Designing an antibody Fv against a DUF6894 family protein from Bradyrhizobium

Target sequence, possibly a single domain of the protein: MLLCTYSISDLTEFESDLAPIILDRDEAQEFASVLAQEILAEMPELICKGMCIVVYDEDGNAIAHAPLGAWQ

Starting Fv: VH: EVKLQESGPGLVAPSQSLSITCTVSGFSLSIQAVNWVRQPPGKGLEWLGMIDLFDRKVYNSALKSRLSISKDNSKSQVFLKMNSLQTDDTARYYCAREGLYQSPLAMAYWGQGTSVTVSS VL: DIELTQSPASLAVSLGQRATISCRASKSLLYKGFNLLFWYQQKPGQPPKLLIYLASNRASGVPDRFWGSGSGTDFTLNIHPVEEEDAATYYCQHIDLNTVTFGAGTKLEIK

This is the structural model for those sequences.
């Protein structure tokens, strides 16, 4: 298990503040995908804004991405 | 609206087993971890364990041999089982959900708790 | 094993004054840039309510008169001005990868 972090990012200029989450490395991609679905259900206006959930390991390496949108 | 509701037996004899159900609504157990916490009358809070969205279970090491946590995502229920009850297991038992981006890692949502008395 | 020591065990504060509650950890709670320390309020007959997450961030709906500070091993919860509804027991809490630990609590009474 790791103390991972995640953010909402457009992968270029914008990134939200990092939030911590405790995950195993192999859980990161499913977590990112599930979180993206939940955020879009709550804030559907984020569809097609070019935003992703990005998950980072303890060293700051990106280990998972999930788009906030239907066009993956 | 996120809600958690505990239900349990109320009174249990020593050496018997405790089973408590946490029924959740307003969120999916496939995306959220749930913690169990107890509080003896007039005393502080004690964490018992958690189950995450991947069915991974982590237990308080002092109680691990007596605890079992499980869930049924389709029924929106989390279960706590504790064996070999003693009188000092008398407490109010809570389930609590962790926060996400708005309150990371915190126990942001709590049920009202259910009272369990262990007495002959 | 991390121990959390809250002080004082109880205090009485006049309306409008400042209450300061301490939580001291046996090891640093700073991990990968986060102070993994949380504050809860519990009123009689109610479940705990989250006040502060990650040492210094107010949870949604928590008034500005509550604030947390500190880093590493020494943390405080402050309440100013103290109001009647603040009579409660306050708990600090720590999480690491394998366990959750609560402090013993601090009871706040209004004079």
């Amino acid at each position: 298990m790791l103390l991972c972090t995640y953010s909402i990012s457009d992968l270029t200029e914008f990134e939200s503040d990092l939030a911590p989450i405790i995950l195993d490395r192999d859980e990161a991609q499913e977590f990112a995908s599930v979180l993206a679905q939940e955020i879009l259900a709550e804030m559907p206006e984020l569809i097609c804004k070019g935003m992703c959930i990005v998950v980072y390991d303890e060293d700051g390496n990106a280990i998972a991405h999930a788009p906030l949108g239907a066009w993956q | 609206e996120v809600k958690l509701q505990e239900s349990g037996p109320g009174l249990v004899a020593p050496s018997q087993s405790l089973s408590i159900t946490c029924t959740v609504s307003g969120f999916s157990l496939s995306i959220q971890a749930v913690n169990w916490v107890r509080q003896p009358p007039g005393k502080g809070l004690e964490w018992l364990g958690m189950i995450d969205l991947f069915d991974r279970k982590v237990y308080n090491s002092a109680l691990k041999s007596r605890l079992s946590i499980s869930k049924d995502n389709s029924k929106s229920q989390v279960f706590l089982k504790m064996n070999s009850l003693q009188t000092d297991d008398t407490a109010r038992y809570y389930c609590a959900r962790e926060g996400l981006y708005q309150s990371p890692l915190a126990m942001a949502y709590w049920g009202q708790g259910t009272s369990v008395t262990v007495s002959s | 094993d991390i121990e959390l020591t809250q002080s004082p065990a109880s205090l009485a504060v006049s309306l409008g004054q400042r209450a300061t509650i301490s939580c001291r950890a046996s090891k640093s709670l700073l991990y990968k840039g986060f102070n993994l320390l949380f504050w809860y309020q519990q009123k009689p007959g109610q479940p705990p309510k989250l006040l502060i997450y990650l040492a210094s961030n107010r949870a949604s709906g928590v008034p500005d008169r509550f604030w947390g500070s500190g880093s590493g091993t020494d943390f405080t919860l402050n309440i100013h001005p103290v109001e009647e509804e603040d009579a409660a027991t306050y708990y600090c809490q720590h999480i690491d990868l394998n366990t959750v630990t609560f402090g013993a609590g601090t009871k706040l009474e209004i004079k």

The site combines a helical face, including target V34, L35, E38, I39 and E42, with strands carrying L3, T5, Y6 and A19 to L23. Binder residues are labelled heavy or light, and numbering runs sequentially along each chain. All structures and verdicts here come from computed predictions, with no affinity measured. Each mutant is compared with the baseline, the best design so far, which begins as the starting Fv.

1. Would heavy Y101L, in CDR-H3, be a step backward for this binder? Prediction: no, more like standing still. Tyrosine rests against target Y6 and I39 and hydrogen-bonds to E42. Leucine gives up I39 and E42 but reaches I8, keeping the Y6 packing and a backbone hydrogen bond to it. The changes may offset each other, and tyrosine stays.

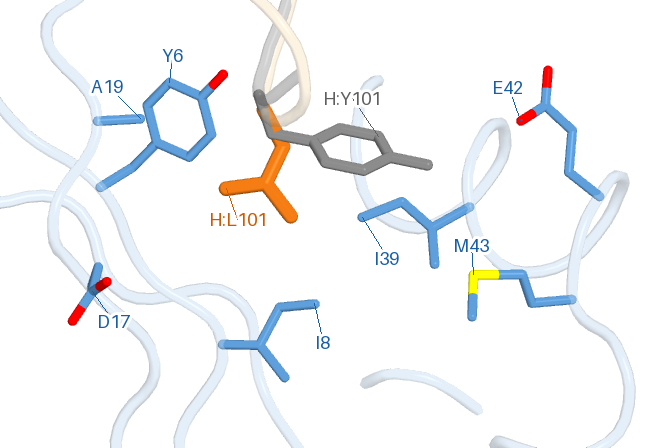
Heavy Y101L near target Y6, I8, I39 and E42, with the old side chain gray, the new one orange and target residues blue. Here and below, any dashes link polar atoms that lie close in one sampled model; the discussion ignores those that don't recur across predictions.

2. Is heavy V58I, in CDR-H2, expected to leave the target bound more firmly than the baseline does? Prediction: no, just as firmly. Neither side chain makes lasting contact with the target, so the extra carbon presumably has little to act on. Valine stays.

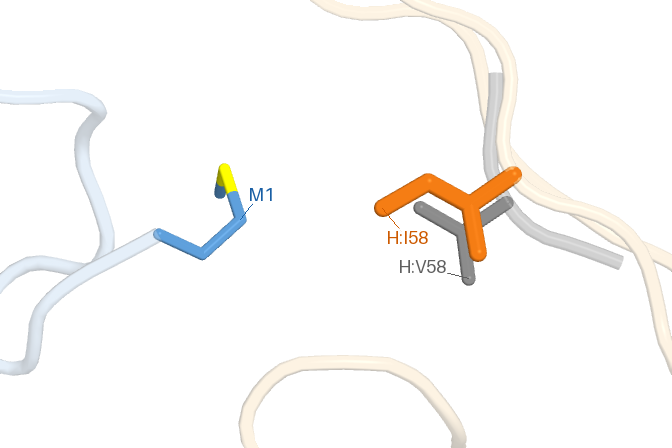
Heavy V58I, shown with target M1.

3. Compared with the baseline, does light L54K, in CDR-L2, improve predicted binding? Prediction: no, binding declines. Both residues lie against target P20, but a charged lysine is probably a poorer partner for that nonpolar ring. Elsewhere, heavy Y101 loses its hydrogen bond to target E42 and heavy L105 leaves I21. Leucine stays.

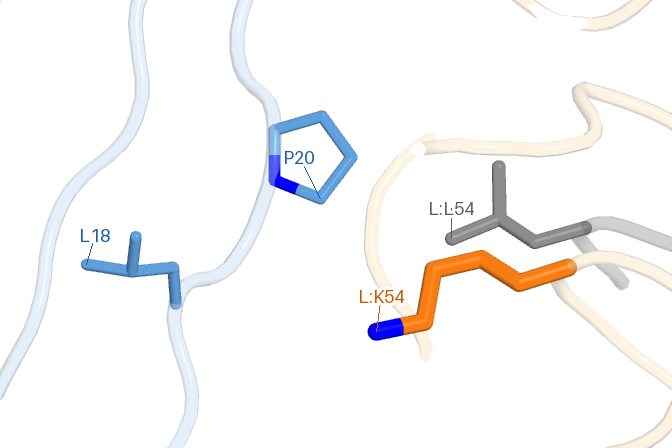
Light L54K beside target L18 and P20.

4. Is light Y31E, in CDR-L1, predicted to strengthen or weaken binding? Prediction: neither; it stays about the same. Glutamate keeps tyrosine's contact with target L3 but loses the packing and hydrogen bond with E58, a fellow acid. Light F34 meanwhile picks up target L18 and A19, which may compensate. The substitution is not kept.

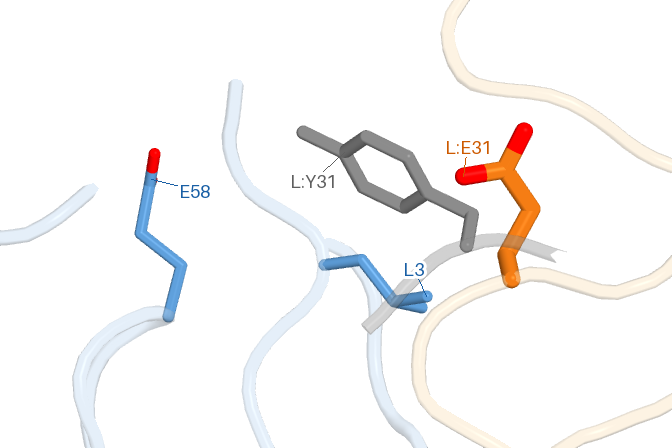
Light Y31E beside target L3 and E58.

5. Would heavy L105F, in CDR-H3, set the binder back? Prediction: yes, binding worsens greatly. Leucine sits on the target strand at P20, I21 and I22. Phenylalanine keeps these and adds L3, while light I95 loses its hold on I22. The rigid ring may crowd the place where both antibody chains meet the strand. Leucine stays.

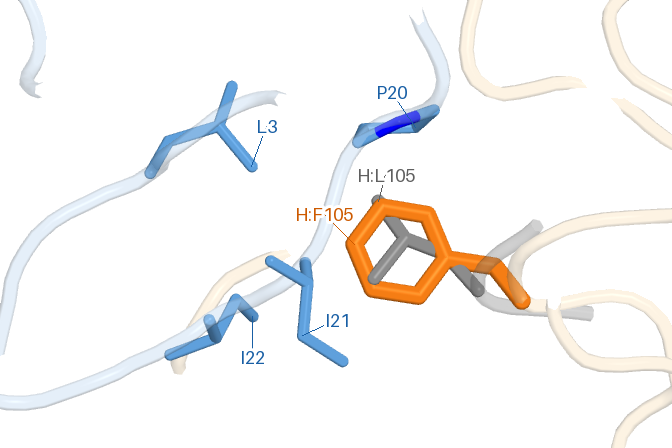
Heavy L105F among target L3, P20, I21 and I22.

6. Does heavy L105A give a firmer modelled grip on the target than the baseline? Prediction: no, a looser one. Alanine only grazes target P20 and no longer reaches I21 or I22. Light I95 also parts from I22, and heavy Y101 stops packing against Y6. A methyl group seems too small to fill the space leucine occupies, and the baseline stands.

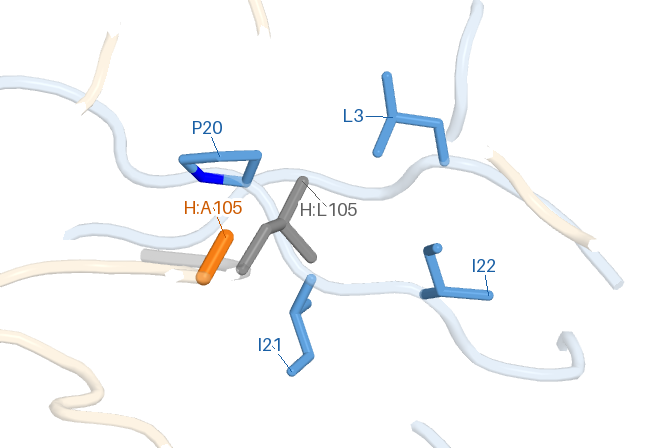
Heavy L105A with target P20, I21 and I22.

7. Set against the baseline, does heavy Q102H, in CDR-H3, improve predicted binding? Prediction: yes, binding improves. Glutamine has no consistent target partner, whereas histidine hydrogen-bonds to E42, and neighbouring heavy Y101 gains contact with L35. The imidazole ring plausibly holds a donor in a good position for the carboxylate. This mutant becomes the baseline.

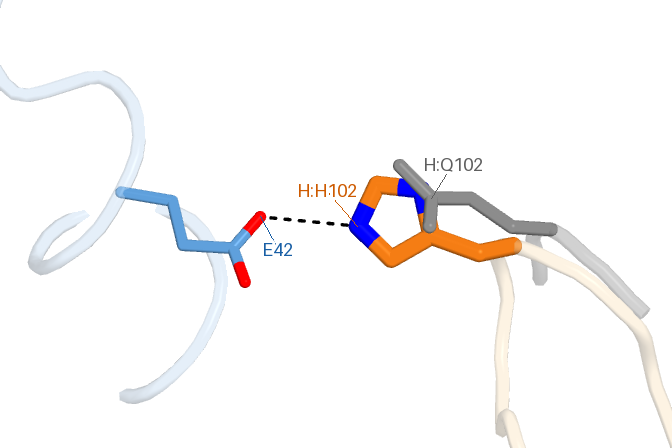
Heavy Q102H beside target E42.

8. Is heavy R56K, in CDR-H2, expected to strengthen or weaken binding? Prediction: neither; it is about unchanged. Arginine leans on target M1, while lysine instead forms salt bridges with D24 and E27. The charges match, but the benefit may be offset by the lost M1 contact or the cost of shedding water. Arginine stays.

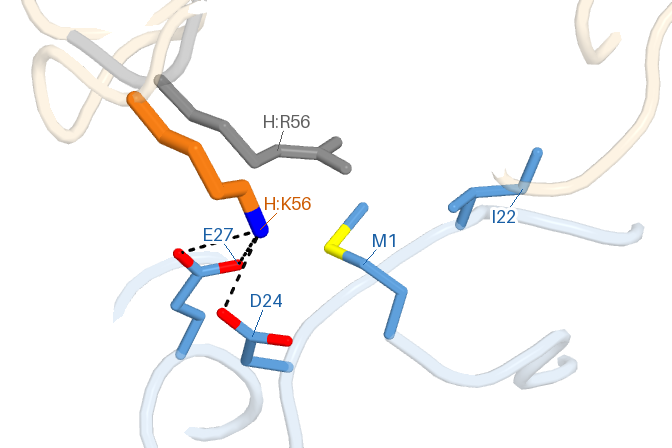
Heavy R56K near target M1, D24 and E27.

9. Would light L97P, in CDR-L3, be a step backward? Prediction: yes, binding worsens. Proline touches target I22 just as leucine does, and light F34 even gains L18 and A19, so the contacts do not explain the decline. Proline's constrained backbone may suit this loop poorly. Leucine stays.

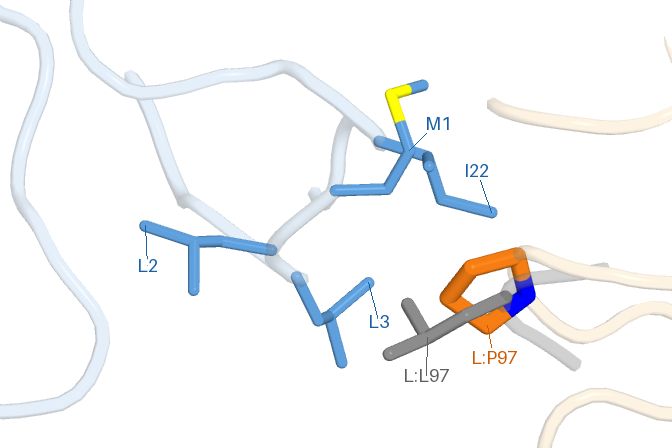
Light L97P near target L3 and I22.

10. Is the target modelled as more firmly bound with heavy E98A, in CDR-H3, than with the baseline? Prediction: no, less firmly. Glutamate only brushes target I21, and alanine makes no lasting contact. Yet heavy Y101 loses its packing against target Y6 and L35, suggesting that glutamate helps hold the loop in shape. Glutamate stays.

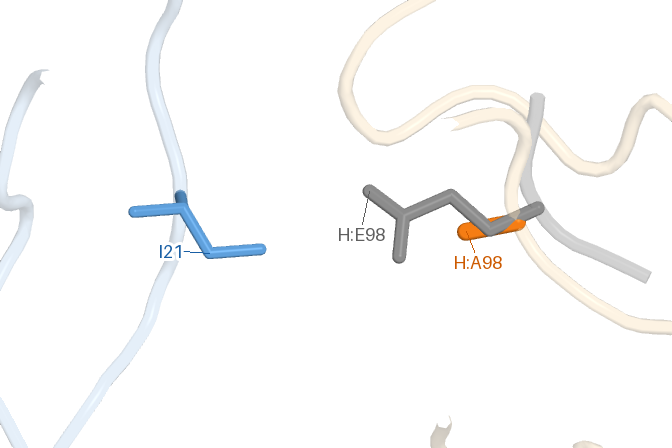
Heavy E98A, shown with target I21.

11. Relative to the baseline, does heavy L53F, in CDR-H2, improve predicted binding? Prediction: no, binding is on a par. Leucine skims target V34, whereas phenylalanine settles against F31. Either hydrophobic side chain appears acceptable on this part of the helix, and the aromatic pairing brings no clear advantage. Leucine stays.

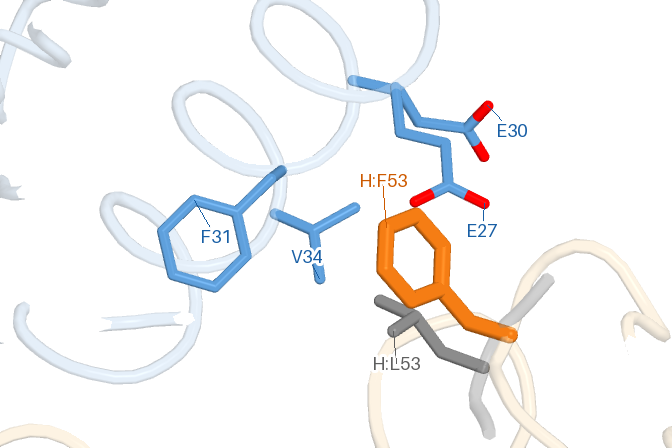
Heavy L53F near target F31 and V34.

12. Is heavy I31H, in CDR-H1, predicted to strengthen or weaken binding? Prediction: it strengthens it. In the baseline, isoleucine contacts only target V34. Histidine keeps V34, lies against E38 and hydrogen-bonds to it. A compact polar ring seems well suited to a spot where nonpolar and acidic surfaces meet. The substitution joins heavy Q102H in the baseline.

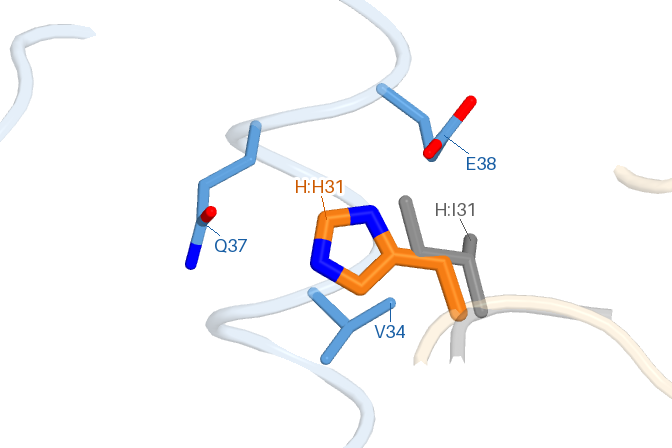
Heavy I31H beside target V34, Q37 and E38.

13. Would heavy Q32Y, in CDR-H1, cost the binder ground? Prediction: no, it is a step forward. Glutamine hardly reaches target E38, while tyrosine both packs against it and hydrogen-bonds to it. Heavy Y101 also gains E38, though it gives up M43 and its backbone hydrogen bond to Y6. Closer engagement of E38 probably outweighs those losses, and the substitution is carried forward.

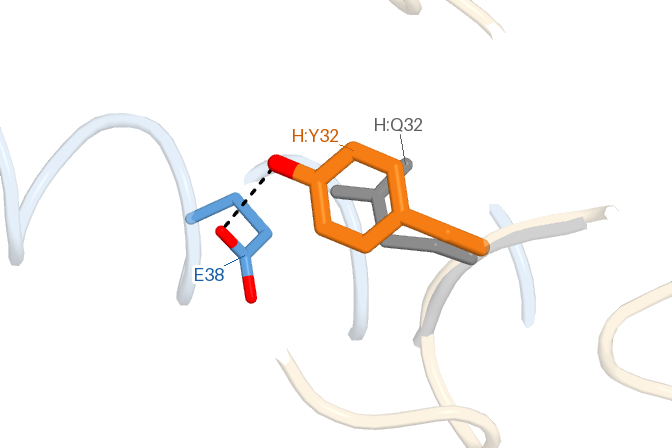
Heavy Q32Y beside target E38.

14. Is heavy H31Y expected to hold the target more firmly than the baseline does? Prediction: no, less firmly. Histidine now touches target V34, Q37 and E38 and hydrogen-bonds to E38. Tyrosine still covers V34 and E38, but its hydrogen bond goes to Q37, and heavy Y101 loses E38. Isoleucine also lacks the bond to E38, which points to that bond as histidine's likely advantage. Histidine stays.

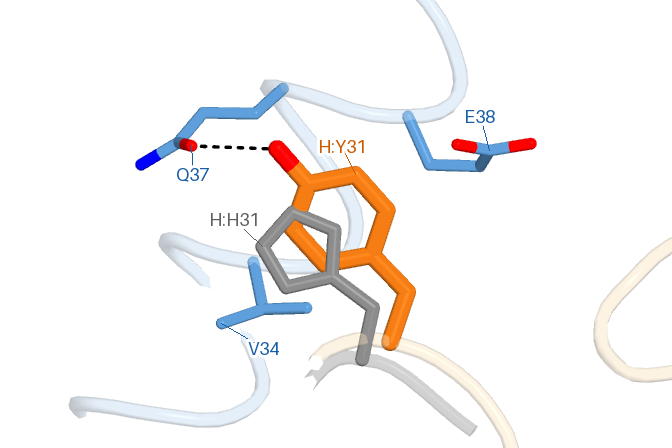
Heavy H31Y beside target V34, Q37 and E38.

15. Compared with the baseline, does heavy Y32L improve modelled binding? Prediction: no, binding declines. Tyrosine's packing and hydrogen bond with target E38 disappear, and leucine finds no replacement. Heavy Y101 loses E38 too, and a new salt bridge from heavy R56 to target E27 does not rescue the mutant. Taken with glutamine, this suggests that the position needs both reach and a donor. Tyrosine stays.

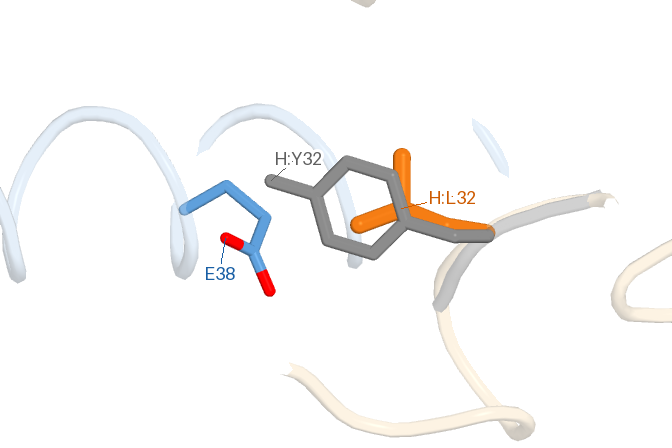
Heavy Y32L, shown with target E38.

16. Is light F34W, in CDR-L1, predicted to strengthen or weaken binding? Prediction: neither; it stays about level. Phenylalanine spans target T5, L18, A19 and P20, and tryptophan covers the same patch plus L3. There appears to be room for a larger ring but little reward for it. Phenylalanine stays.

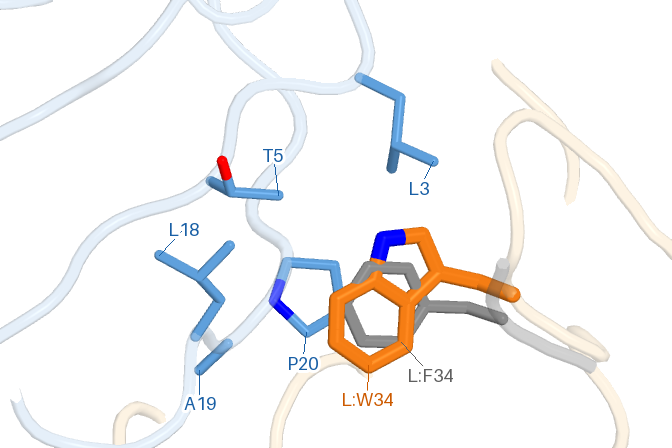
Light F34W against target L3, T5, L18, A19 and P20.

17. Would heavy E98W be a step backward for this binder? Prediction: yes, binding worsens greatly. Tryptophan loses glutamate's faint touch on target I21 and finds no stable partner. Heavy L100 gains a backbone hydrogen bond to target Y6, while heavy H31 loses Q37. These shifts hardly explain so large a drop, but since alanine also fares poorly, glutamate may support the loop from within the antibody. It is retained.

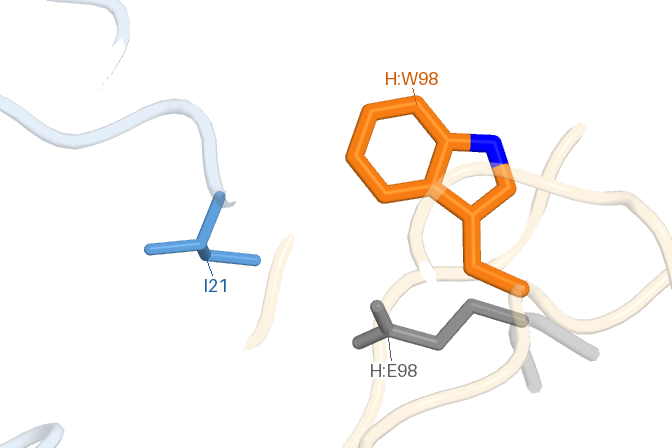
Heavy E98W, shown with target I21.

18. Does heavy L105Y give a firmer predicted hold on the target than the baseline? Prediction: no, a far weaker one. Tyrosine keeps target I21 and I22 and hydrogen-bonds to the I22 backbone, but loses leucine's contact with P20. Heavy P104 also leaves target A19, and heavy Y101 leaves E38. As with phenylalanine, the ring probably fits this space badly, and the new hydrogen bond does not make up for it. Leucine stays.

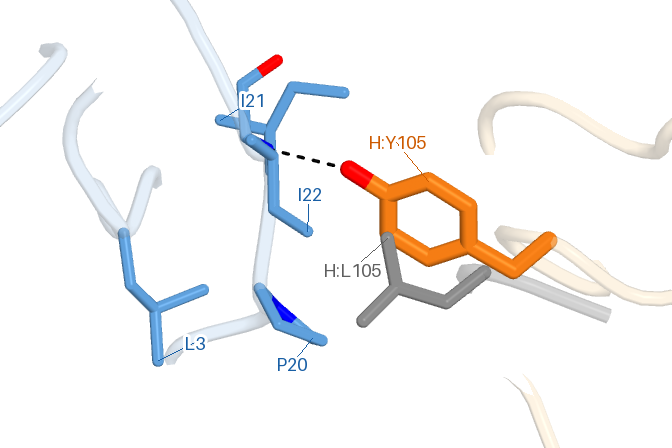
Heavy L105Y among target L3, P20, I21 and I22.

The best design overall carries heavy I31H, Q32Y and Q102H. It is predicted to bind far better than the starting Fv, and its interface is modelled with confidence.

Final Fv: VH: EVKLQESGPGLVAPSQSLSITCTVSGFSLSHYAVNWVRQPPGKGLEWLGMIDLFDRKVYNSALKSRLSISKDNSKSQVFLKMNSLQTDDTARYYCAREGLYHSPLAMAYWGQGTSVTVSS VL: DIELTQSPASLAVSLGQRATISCRASKSLLYKGFNLLFWYQQKPGQPPKLLIYLASNRASGVPDRFWGSGSGTDFTLNIHPVEEEDAATYYCQHIDLNTVTFGAGTKLEIK

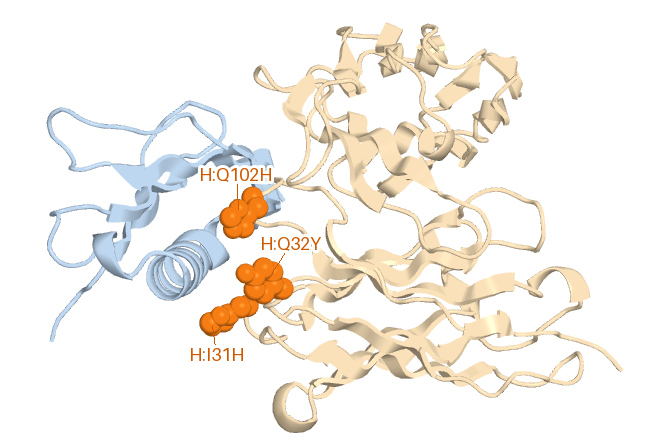
The whole final complex, with the target pale blue, the binder pale orange and side chains that differ from the start as orange spheres.

What does this target want from a binder? On its helical face, the predictions favor rings that can donate hydrogen bonds to the acids: histidine at heavy 31 and tyrosine at heavy 32 for target E38, and histidine at heavy 102 for E42. Beside them, heavy L100 and Y101 cover nonpolar surface around target L35, with leucine also tolerated at heavy 101.

On the strands, the predictions favor well-fitted hydrophobic side chains: leucine at heavy 105 for target P20 to I22, leucine at light 54 for P20, leucine at light 97 for I22, and phenylalanine or tryptophan at light 34. They also favor keeping heavy E98, although it scarcely meets the target.

The predictions argue against aromatic rings or alanine at heavy 105, lysine at light 54, proline at light 97, alanine or tryptophan at heavy 98, and substitutions that give up the hydrogen bonds to target E38. Added contacts alone are a poor guide, since new salt bridges from heavy 56 and a larger ring at light 34 leave predicted binding about where it is.